A patch of greasy side chains bordered by lysines and arginines poses a chemical problem: a binder must cover the nonpolar surface without burying charges that would rather stay in water. Here the patch belongs to a bacterial recombinase of the phage RecT family, and the binder is an 81-residue, three-helix minibinder. Nothing here is measured; every structure and outcome is a computed prediction.

Target sequence: MINDERTKNKFKELLGNKAAGFLTSLLNTTNGNKQLQEAEPQSVLKAGAIAATLDLPIDPNLGFAYVVPYKRKYKDNRGNWQEKNEAQFQLGYKGFIQLAIRTGQYKKN

Starting binder: SRKRLRRKLRKLFKKFYKLMKKLYKKLFGDDDDDDDDEAMLESVERNYRNFVRHFDSGDPDEGVRIAERAVASLERVLRRL

The predicted pose of the binder on its target:
Amino acid sequence: MINDERTKNKFKELLGNKAAGFLTSLLNTTNGNKQLQEAEPQSVLKAGAIAATLDLPIDPNLGFAYVVPYKRKYKDNRGNWQEKNEAQFQLGYKGFIQLAIRTGQYKKN
Amino acid sequence: SRKRLRRKLRKLFKKFYKLMKKLYKKLFGDDDDDDDDEAMLESVERNYRNFVRHFDSGDPDEGVRIAERAVASLERVLRRL
Repeated sequence: MINDERTKNKFKELLGNKAAGFLTSLLNTTNGNKQLQEAEPQSVLKAGAIAATLDLPIDPNLGFAYVVPYKRKYKDNRGNWQEKNEAQFQLGYKGFIQLAIRTGQYKKN
Repeated sequence: SRKRLRRKLRKLFKKFYKLMKKLYKKLFGDDDDDDDDEAMLESVERNYRNFVRHFDSGDPDEGVRIAERAVASLERVLRRL
């Protein structure tokens, strides 16, 4: 799913020339976290696309944005409890402040 | 005065949340994925709580200005999509 052709094309439409670098960063984050490797690929792509659209790095040591693993419980069609692994976008405190700083950077002159 | 500024800050974060939902919808076009909305809501609520703590220890007017600027930044992102 992450390497799906439609998904790659959607990222290119959103990010232009930044798409390759973003996908590399998302893959590196996923490869470094076993729970994210097990997460639904579409959820990982969605979480990453939000961070990329906001132009926030997802390196967890920086504090701007996070792609975090999450286990969700649900009841299947037979009434049995099941789990699915998903990735979530989380806006970091520094990410929120970064958005505010960008608004204050109109003209320098 | 602090209660009024906190109320204004909460309204600004509600607006920020609505804009984040709109961003998600523009990016994916999926109206049926409620799980992703919950993740964004949790993130916005955490940022709200962090700002309230900073507020209580510092300058409440600065907190409101920061929230206003973050909302404006997100509106700009949405206009470019």

Each candidate swaps binder residues in the incumbent, the best design so far, and is compared with it.

We begin with Met20 to Phe and Asp35 to Trp. Met20, in helix 1, rests against target Leu54 and Phe89, while Asp35, in the following loop, forms a salt bridge with target Arg72. In this variant, the predicted interaction is essentially preserved, and the incumbent stays. Phe20 also reaches target Ile50 and Leu91, but Trp35 finds no stable partner, so extra nonpolar contact may offset the lost salt bridge.

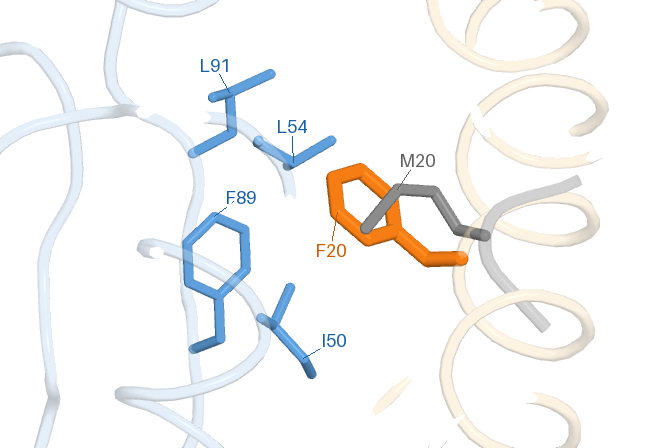
Met20 to Phe beside target Ile50, Leu54, Phe89 and Leu91, with the old side chain gray, the new one orange and the target's residues blue. The close-ups each come from a single predicted structure, whose polar contacts are dashed; the description keeps to bonds found in a majority of the models.

Next come Leu27 to Phe, Glu42 to Phe and Leu74 to Asp. Leu27 touches target Leu14 and hydrogen-bonds through its backbone to target Lys10. Glu42, in helix 2, has no lasting contact, and Leu74, in helix 3, grazes target Leu54. In the model, these swaps render the binder far less sticky, and they are discarded. No reliable complex emerges. A carboxylate in a greasy setting at position 74 is a plausible cause, though the swaps cannot be separated.

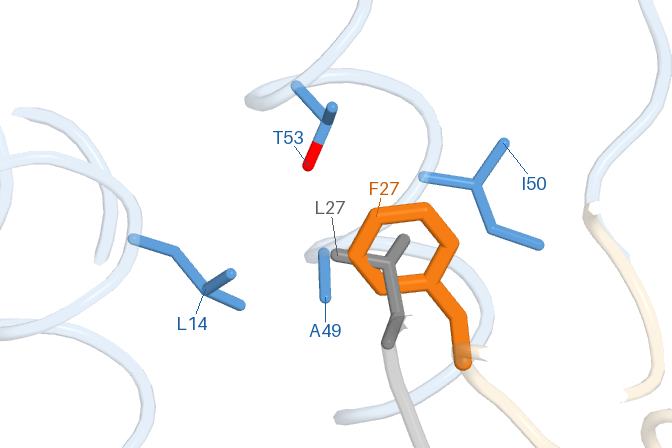
Leu27 to Phe, overlaid on the earlier design's pose, with target Leu14, Ala49, Ile50 and Thr53.

Arg69 to Lys and Ala70 to Lys alter neighbors in helix 3. Arg69 lies against target Ala100 and Thr103, with a backbone hydrogen bond to the latter, and Ala70 meets target Phe96. Under these swaps, predicted affinity moves sharply downward, so neither is kept. The binder has no dependable pose, perhaps because a long, charged lysine cannot fit where alanine meets the aromatic ring.

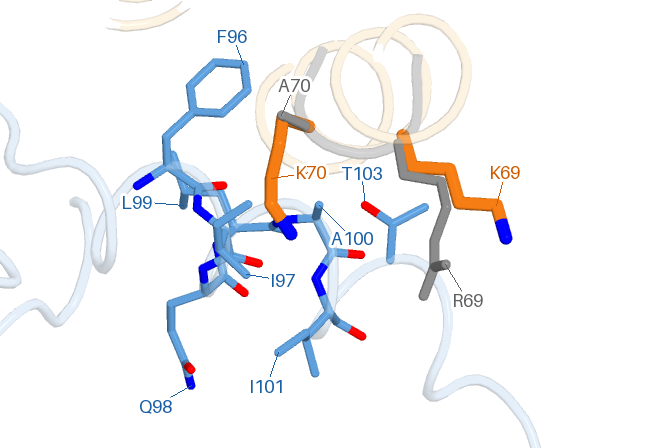
Arg69 to Lys and Ala70 to Lys, overlaid on the earlier design's pose, with target Phe96, Leu99, Ala100 and Thr103.

Another candidate combines Leu27 to Phe, Asp33 to Asn and Arg69 to Ser. Leu27 and Arg69 start with the contacts just described, and Asp33, in the loop, has no regular partner. The set is predicted to weaken binding and is dropped. Phe27 adds target Thr53 and Asn33 stays free, while Ser69 keeps its neighbors but loses the backbone hydrogen bond to target Thr103. That loss may matter, but it is not tested alone.

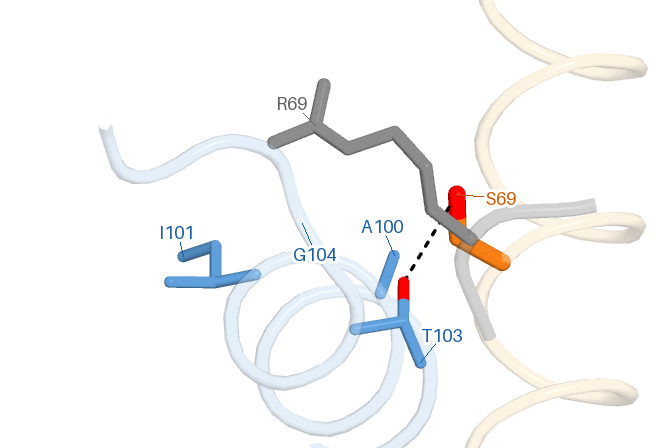
Arg69 to Ser near target Ala100, Ile101, Thr103 and Gly104.

Ala72 to Glu lengthens a helix 3 residue that just brushes target Thr103. The modelled interaction is about the same, and the incumbent stands. Glu72 settles against the threonine but forms no salt bridge, suggesting that touch alone adds little here.

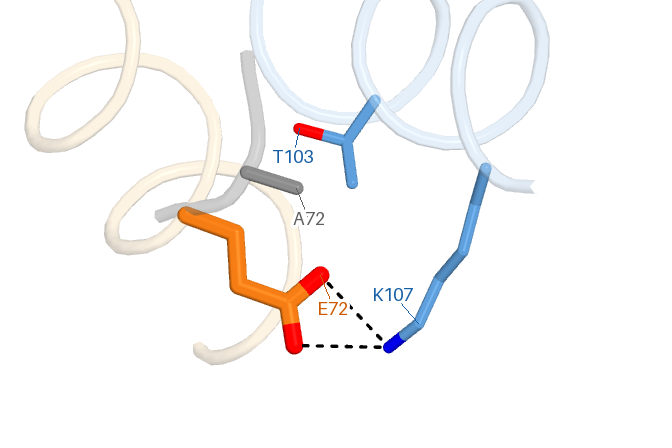
Ala72 to Glu with target Thr103 and Lys107.

Now take Phe28 to Tyr with Asn47 to Gln. Phe28, in helix 1, covers target Lys46, Ala49 and Ile50. Asn47, in helix 2, hydrogen-bonds to the backbone of target Leu91 and touches target Phe96. The pair makes the modelled binder less sticky and is rejected. Tyr28 loses target Ile50, and Gln47 keeps the hydrogen bond but leans on target Leu91 instead of Phe96. Either an added hydroxyl or a longer amide could disturb a close fit.

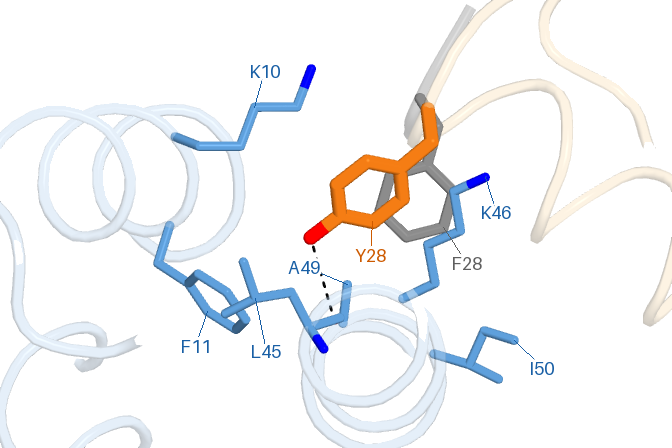
Phe28 to Tyr among target Lys46, Ala49 and Ile50.

Arg65 to Glu and Ser73 to Glu add acids to helix 3. Arg65 has no consistent contact, while Ser73 touches target Leu99 and hydrogen-bonds to its backbone. Predicted affinity moves upward, and this candidate becomes the incumbent. Glu73 gives up that bond but lies along target Leu99 and Arg102, Glu65 remains unpartnered, and binder Arg76 gains a hydrogen bond to target Tyr106. Negative charge probably suits this basic edge, although neither swap can claim the credit alone.

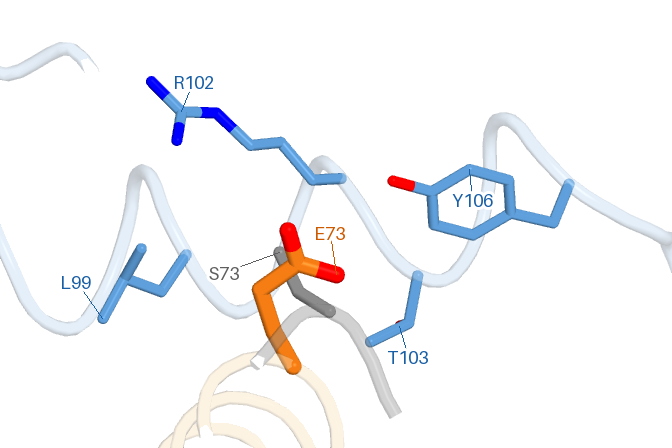
Ser73 to Glu beside target Leu99, Arg102, Thr103 and Tyr106.

Asp33 to Ala changes the unengaged loop position, and His54 to Phe replaces a helix 2 residue resting on target Tyr93. Together they are predicted to leave binding roughly unchanged and are not adopted. Ala33 stays free and Phe54 only skims the tyrosine, so a greasier ring apparently offers little here.

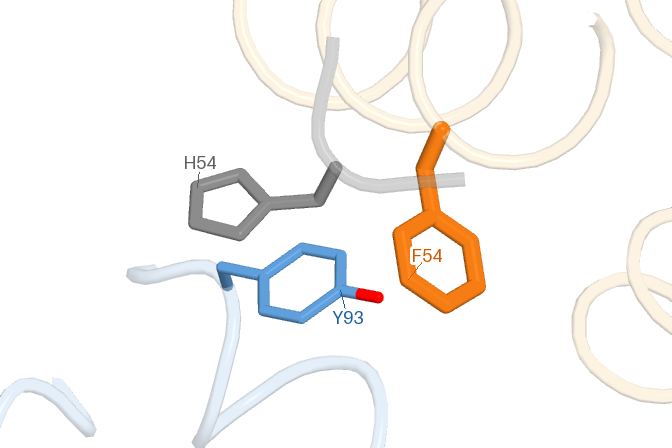
His54 to Phe next to target Tyr93.

Asp33 to Leu is then paired with Ala70 to Arg. Asp33 still has no partner, whereas Ala70 now nestles against target Phe96 and Leu99. The predicted interaction is greatly weakened, and the incumbent remains. No trustworthy pose is found. Since lysine at position 70 accompanied a similar collapse, the likeliest reading is that this nonpolar spot excludes long, positive side chains.

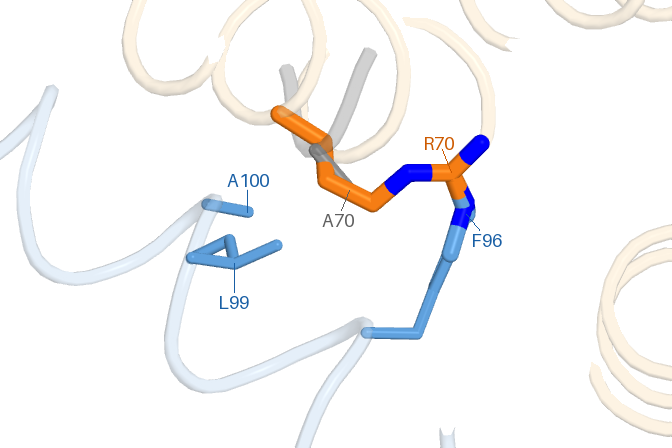
Ala70 to Arg, with target Phe96, Leu99 and Ala100.

Met40 to Val shortens a helix 2 side chain that makes only glancing contact with target Gln88. The modelled binder is about as sticky as before, and methionine stays. Val40 makes the same faint contact, so in this incumbent the position seems to contribute little.

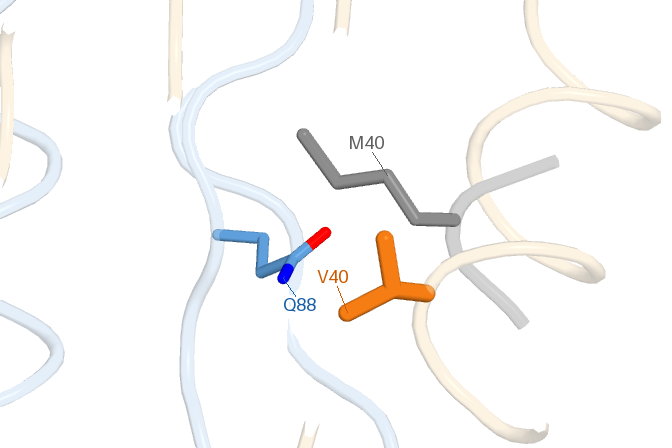
Met40 to Val near target Gln88.

Consider Leu27 to Ile with Arg76 to Pro. Leu27 currently touches target Ile50, and Arg76, in helix 3, lies against target Tyr106 and hydrogen-bonds to it. Computed affinity moves downward, and both swaps are set aside. Ile27 shifts to target Leu14 and Ala49, Pro76 loses the tyrosine, and binder Phe16 leaves target Phe96. Proline lacks the backbone NH that a helix needs, so distortion may contribute.

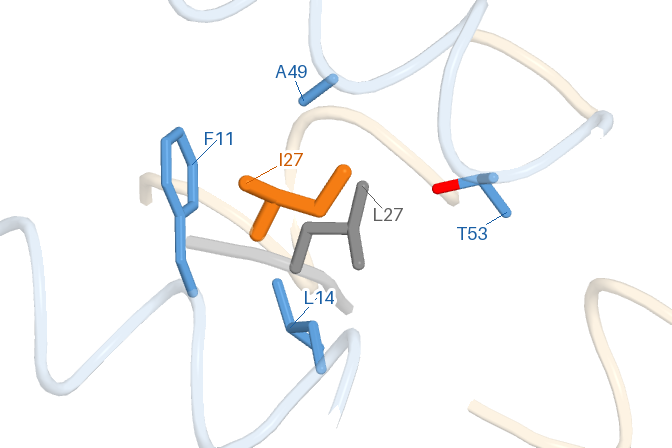
Leu27 to Ile, with the old binder overlaid on the new pose, beside target Phe11, Leu14, Ala49 and Thr53.

Tyr48 to Leu, His54 to Asp and Arg69 to Gly arrive together. Tyr48, in helix 2, has no persistent contact, His54 touches target Tyr93, and Arg69 contacts and hydrogen-bonds to target Ala100 and Thr103. The set is predicted to strengthen binding and becomes the incumbent. Neither Leu48 nor Asp54 holds a partner, but Gly69 makes a backbone hydrogen bond to target Thr103, which Ser69 lacked. Binder Asp36 also gains a salt bridge with target Arg72. Closer approach of helix 3 or a more negative charge might help, but no swap is isolated.

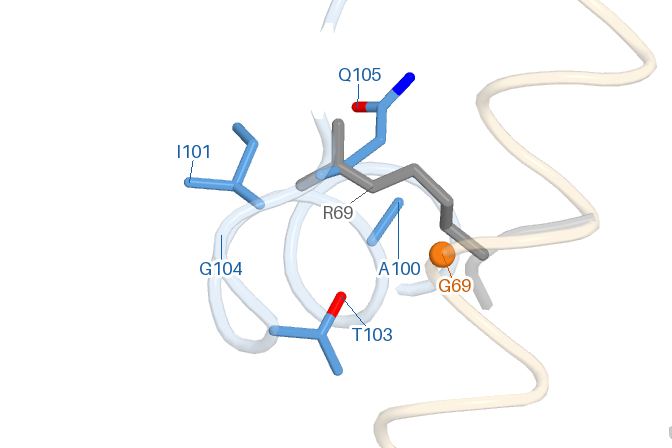
Arg69 to Gly alongside target Ala100, Thr103, Gly104 and Gln105.

Phe13 to Val trims a helix 1 ring that sits against target Phe96. The predicted interaction is strengthened, and the swap is carried forward. Val13 itself has no steady contact, yet binder Ala39 gains a backbone hydrogen bond to target Gln88, and binder Met40 reaches target Ser43 and Ile50. Removing bulk may let helix 2 seat better.

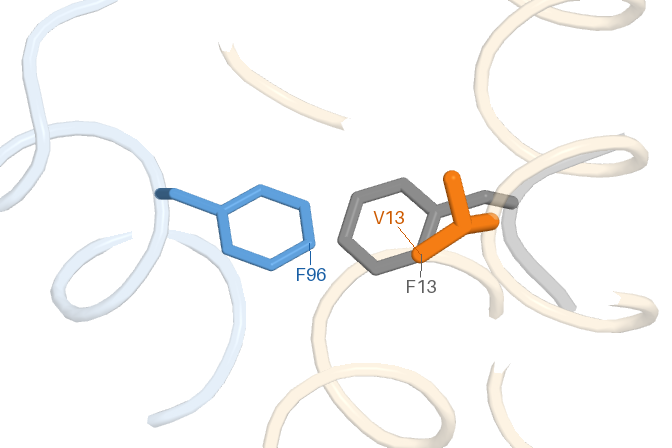
Phe13 to Val near target Phe96.

Phe28 to Pro comes with Glu73 to Lys. Phe28 covers target Lys46, Ala49 and Ile50, and Glu73 touches target Leu99 and now forms a salt bridge with target Arg102. These swaps leave the modelled binder much less sticky and are rejected. Pro28 contacts target Lys10 and Leu14 instead, while Lys73 retains only target Leu99. Lost aromatic cover and a reversed charge are both credible causes.

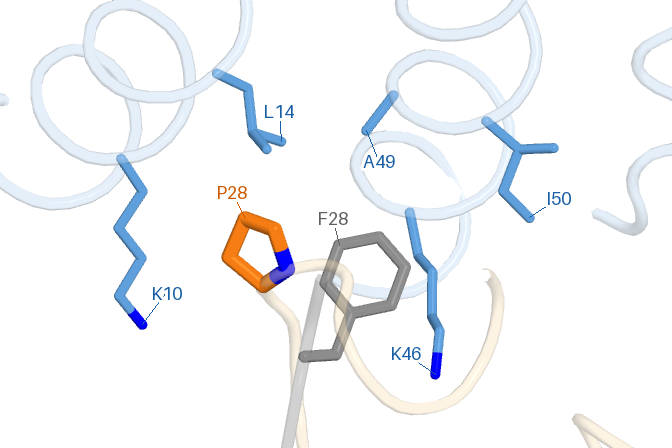
Phe28 to Pro with target Lys10, Leu14, Lys46, Ala49 and Ile50.

Phe51 to Leu replaces a helix 2 ring lying against target Tyr93 and Phe96. Predicted affinity hardly moves, so phenylalanine stays. Leu51 keeps target Tyr93 and exchanges Phe96 for Leu91, suggesting that nonpolar bulk matters more here than aromaticity.

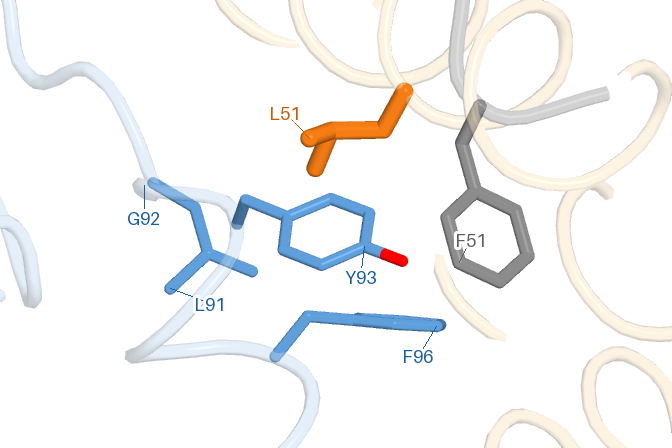
Phe51 to Leu among target Leu91, Gly92, Tyr93 and Phe96.

Asp35 to Glu and Ala39 to Arg both neighbor target Arg72. Asp35 scarcely reaches it, while Ala39 rests on it and hydrogen-bonds through its backbone to target Gln88. The pair is predicted to leave binding about the same and is not kept. Glu35 has no partner. Arg39 preserves alanine's contacts but brings like charge near target Arg72, which loses its salt bridge to binder Asp36. The contacts do not explain why this costs so little.

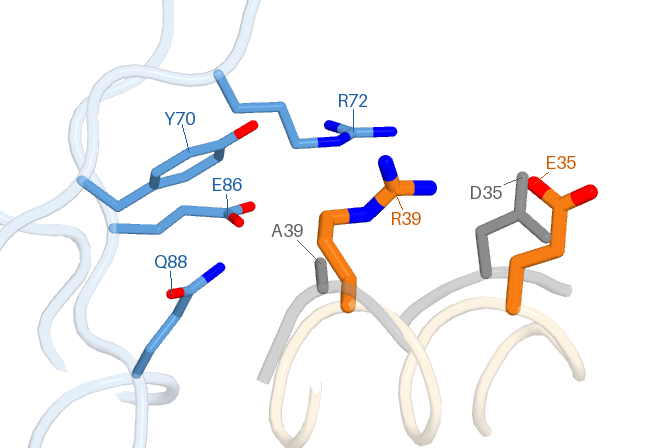
Ala39 to Arg and Asp35 to Glu near target Tyr70, Arg72, Glu86 and Gln88.

The best design carries Phe13 to Val, Tyr48 to Leu, His54 to Asp, Arg65 to Glu, Arg69 to Gly and Ser73 to Glu. It is predicted to bind far better than the start, with a confidently modelled interface.

Final binder: SRKRLRRKLRKLVKKFYKLMKKLYKKLFGDDDDDDDDEAMLESVERNLRNFVRDFDSGDPDEGVEIAEGAVAELERVLRRL

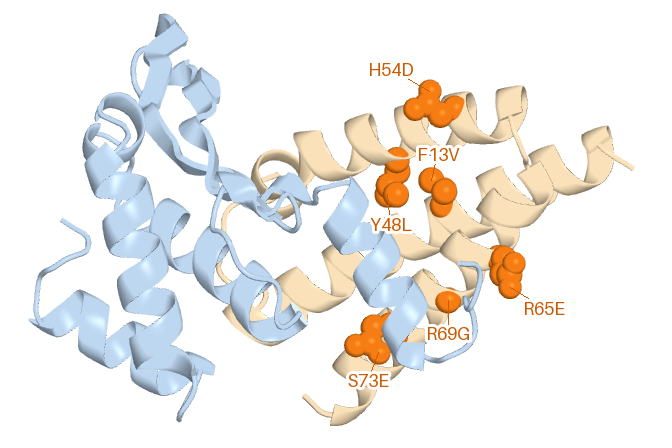
The whole final complex, with the target pale blue, the binder pale orange and side chains that differ from the start shown as orange spheres.

The predictions favor nonpolar cover for target Ile50, Leu54, Phe89, Leu91, Tyr93 and Phe96. Binder Phe16, Met20, Leu23, Leu27, Phe28, Met40 and Leu48 supply it, along with phenylalanine or leucine at 51. Hydrogen bonds tie binder Ala39, Met40, Ser43 and Asn47 to the target strand from Gln88 to Leu91. At the rim, the favored design places binder Glu73 against target Arg102 and binder Asp36 against target Arg72, though the latter pairing appears dispensable.

Small side chains also belong in the binder: valine outperforms phenylalanine at 13, and the best design has glycine at 69 and alanine at 70. Judging from combined swaps, the predictions argue against long positive residues at 70, lysine at 73, aspartate at 74, proline at 28 or 76, and replacing Leu27 or Phe28 even with close relatives.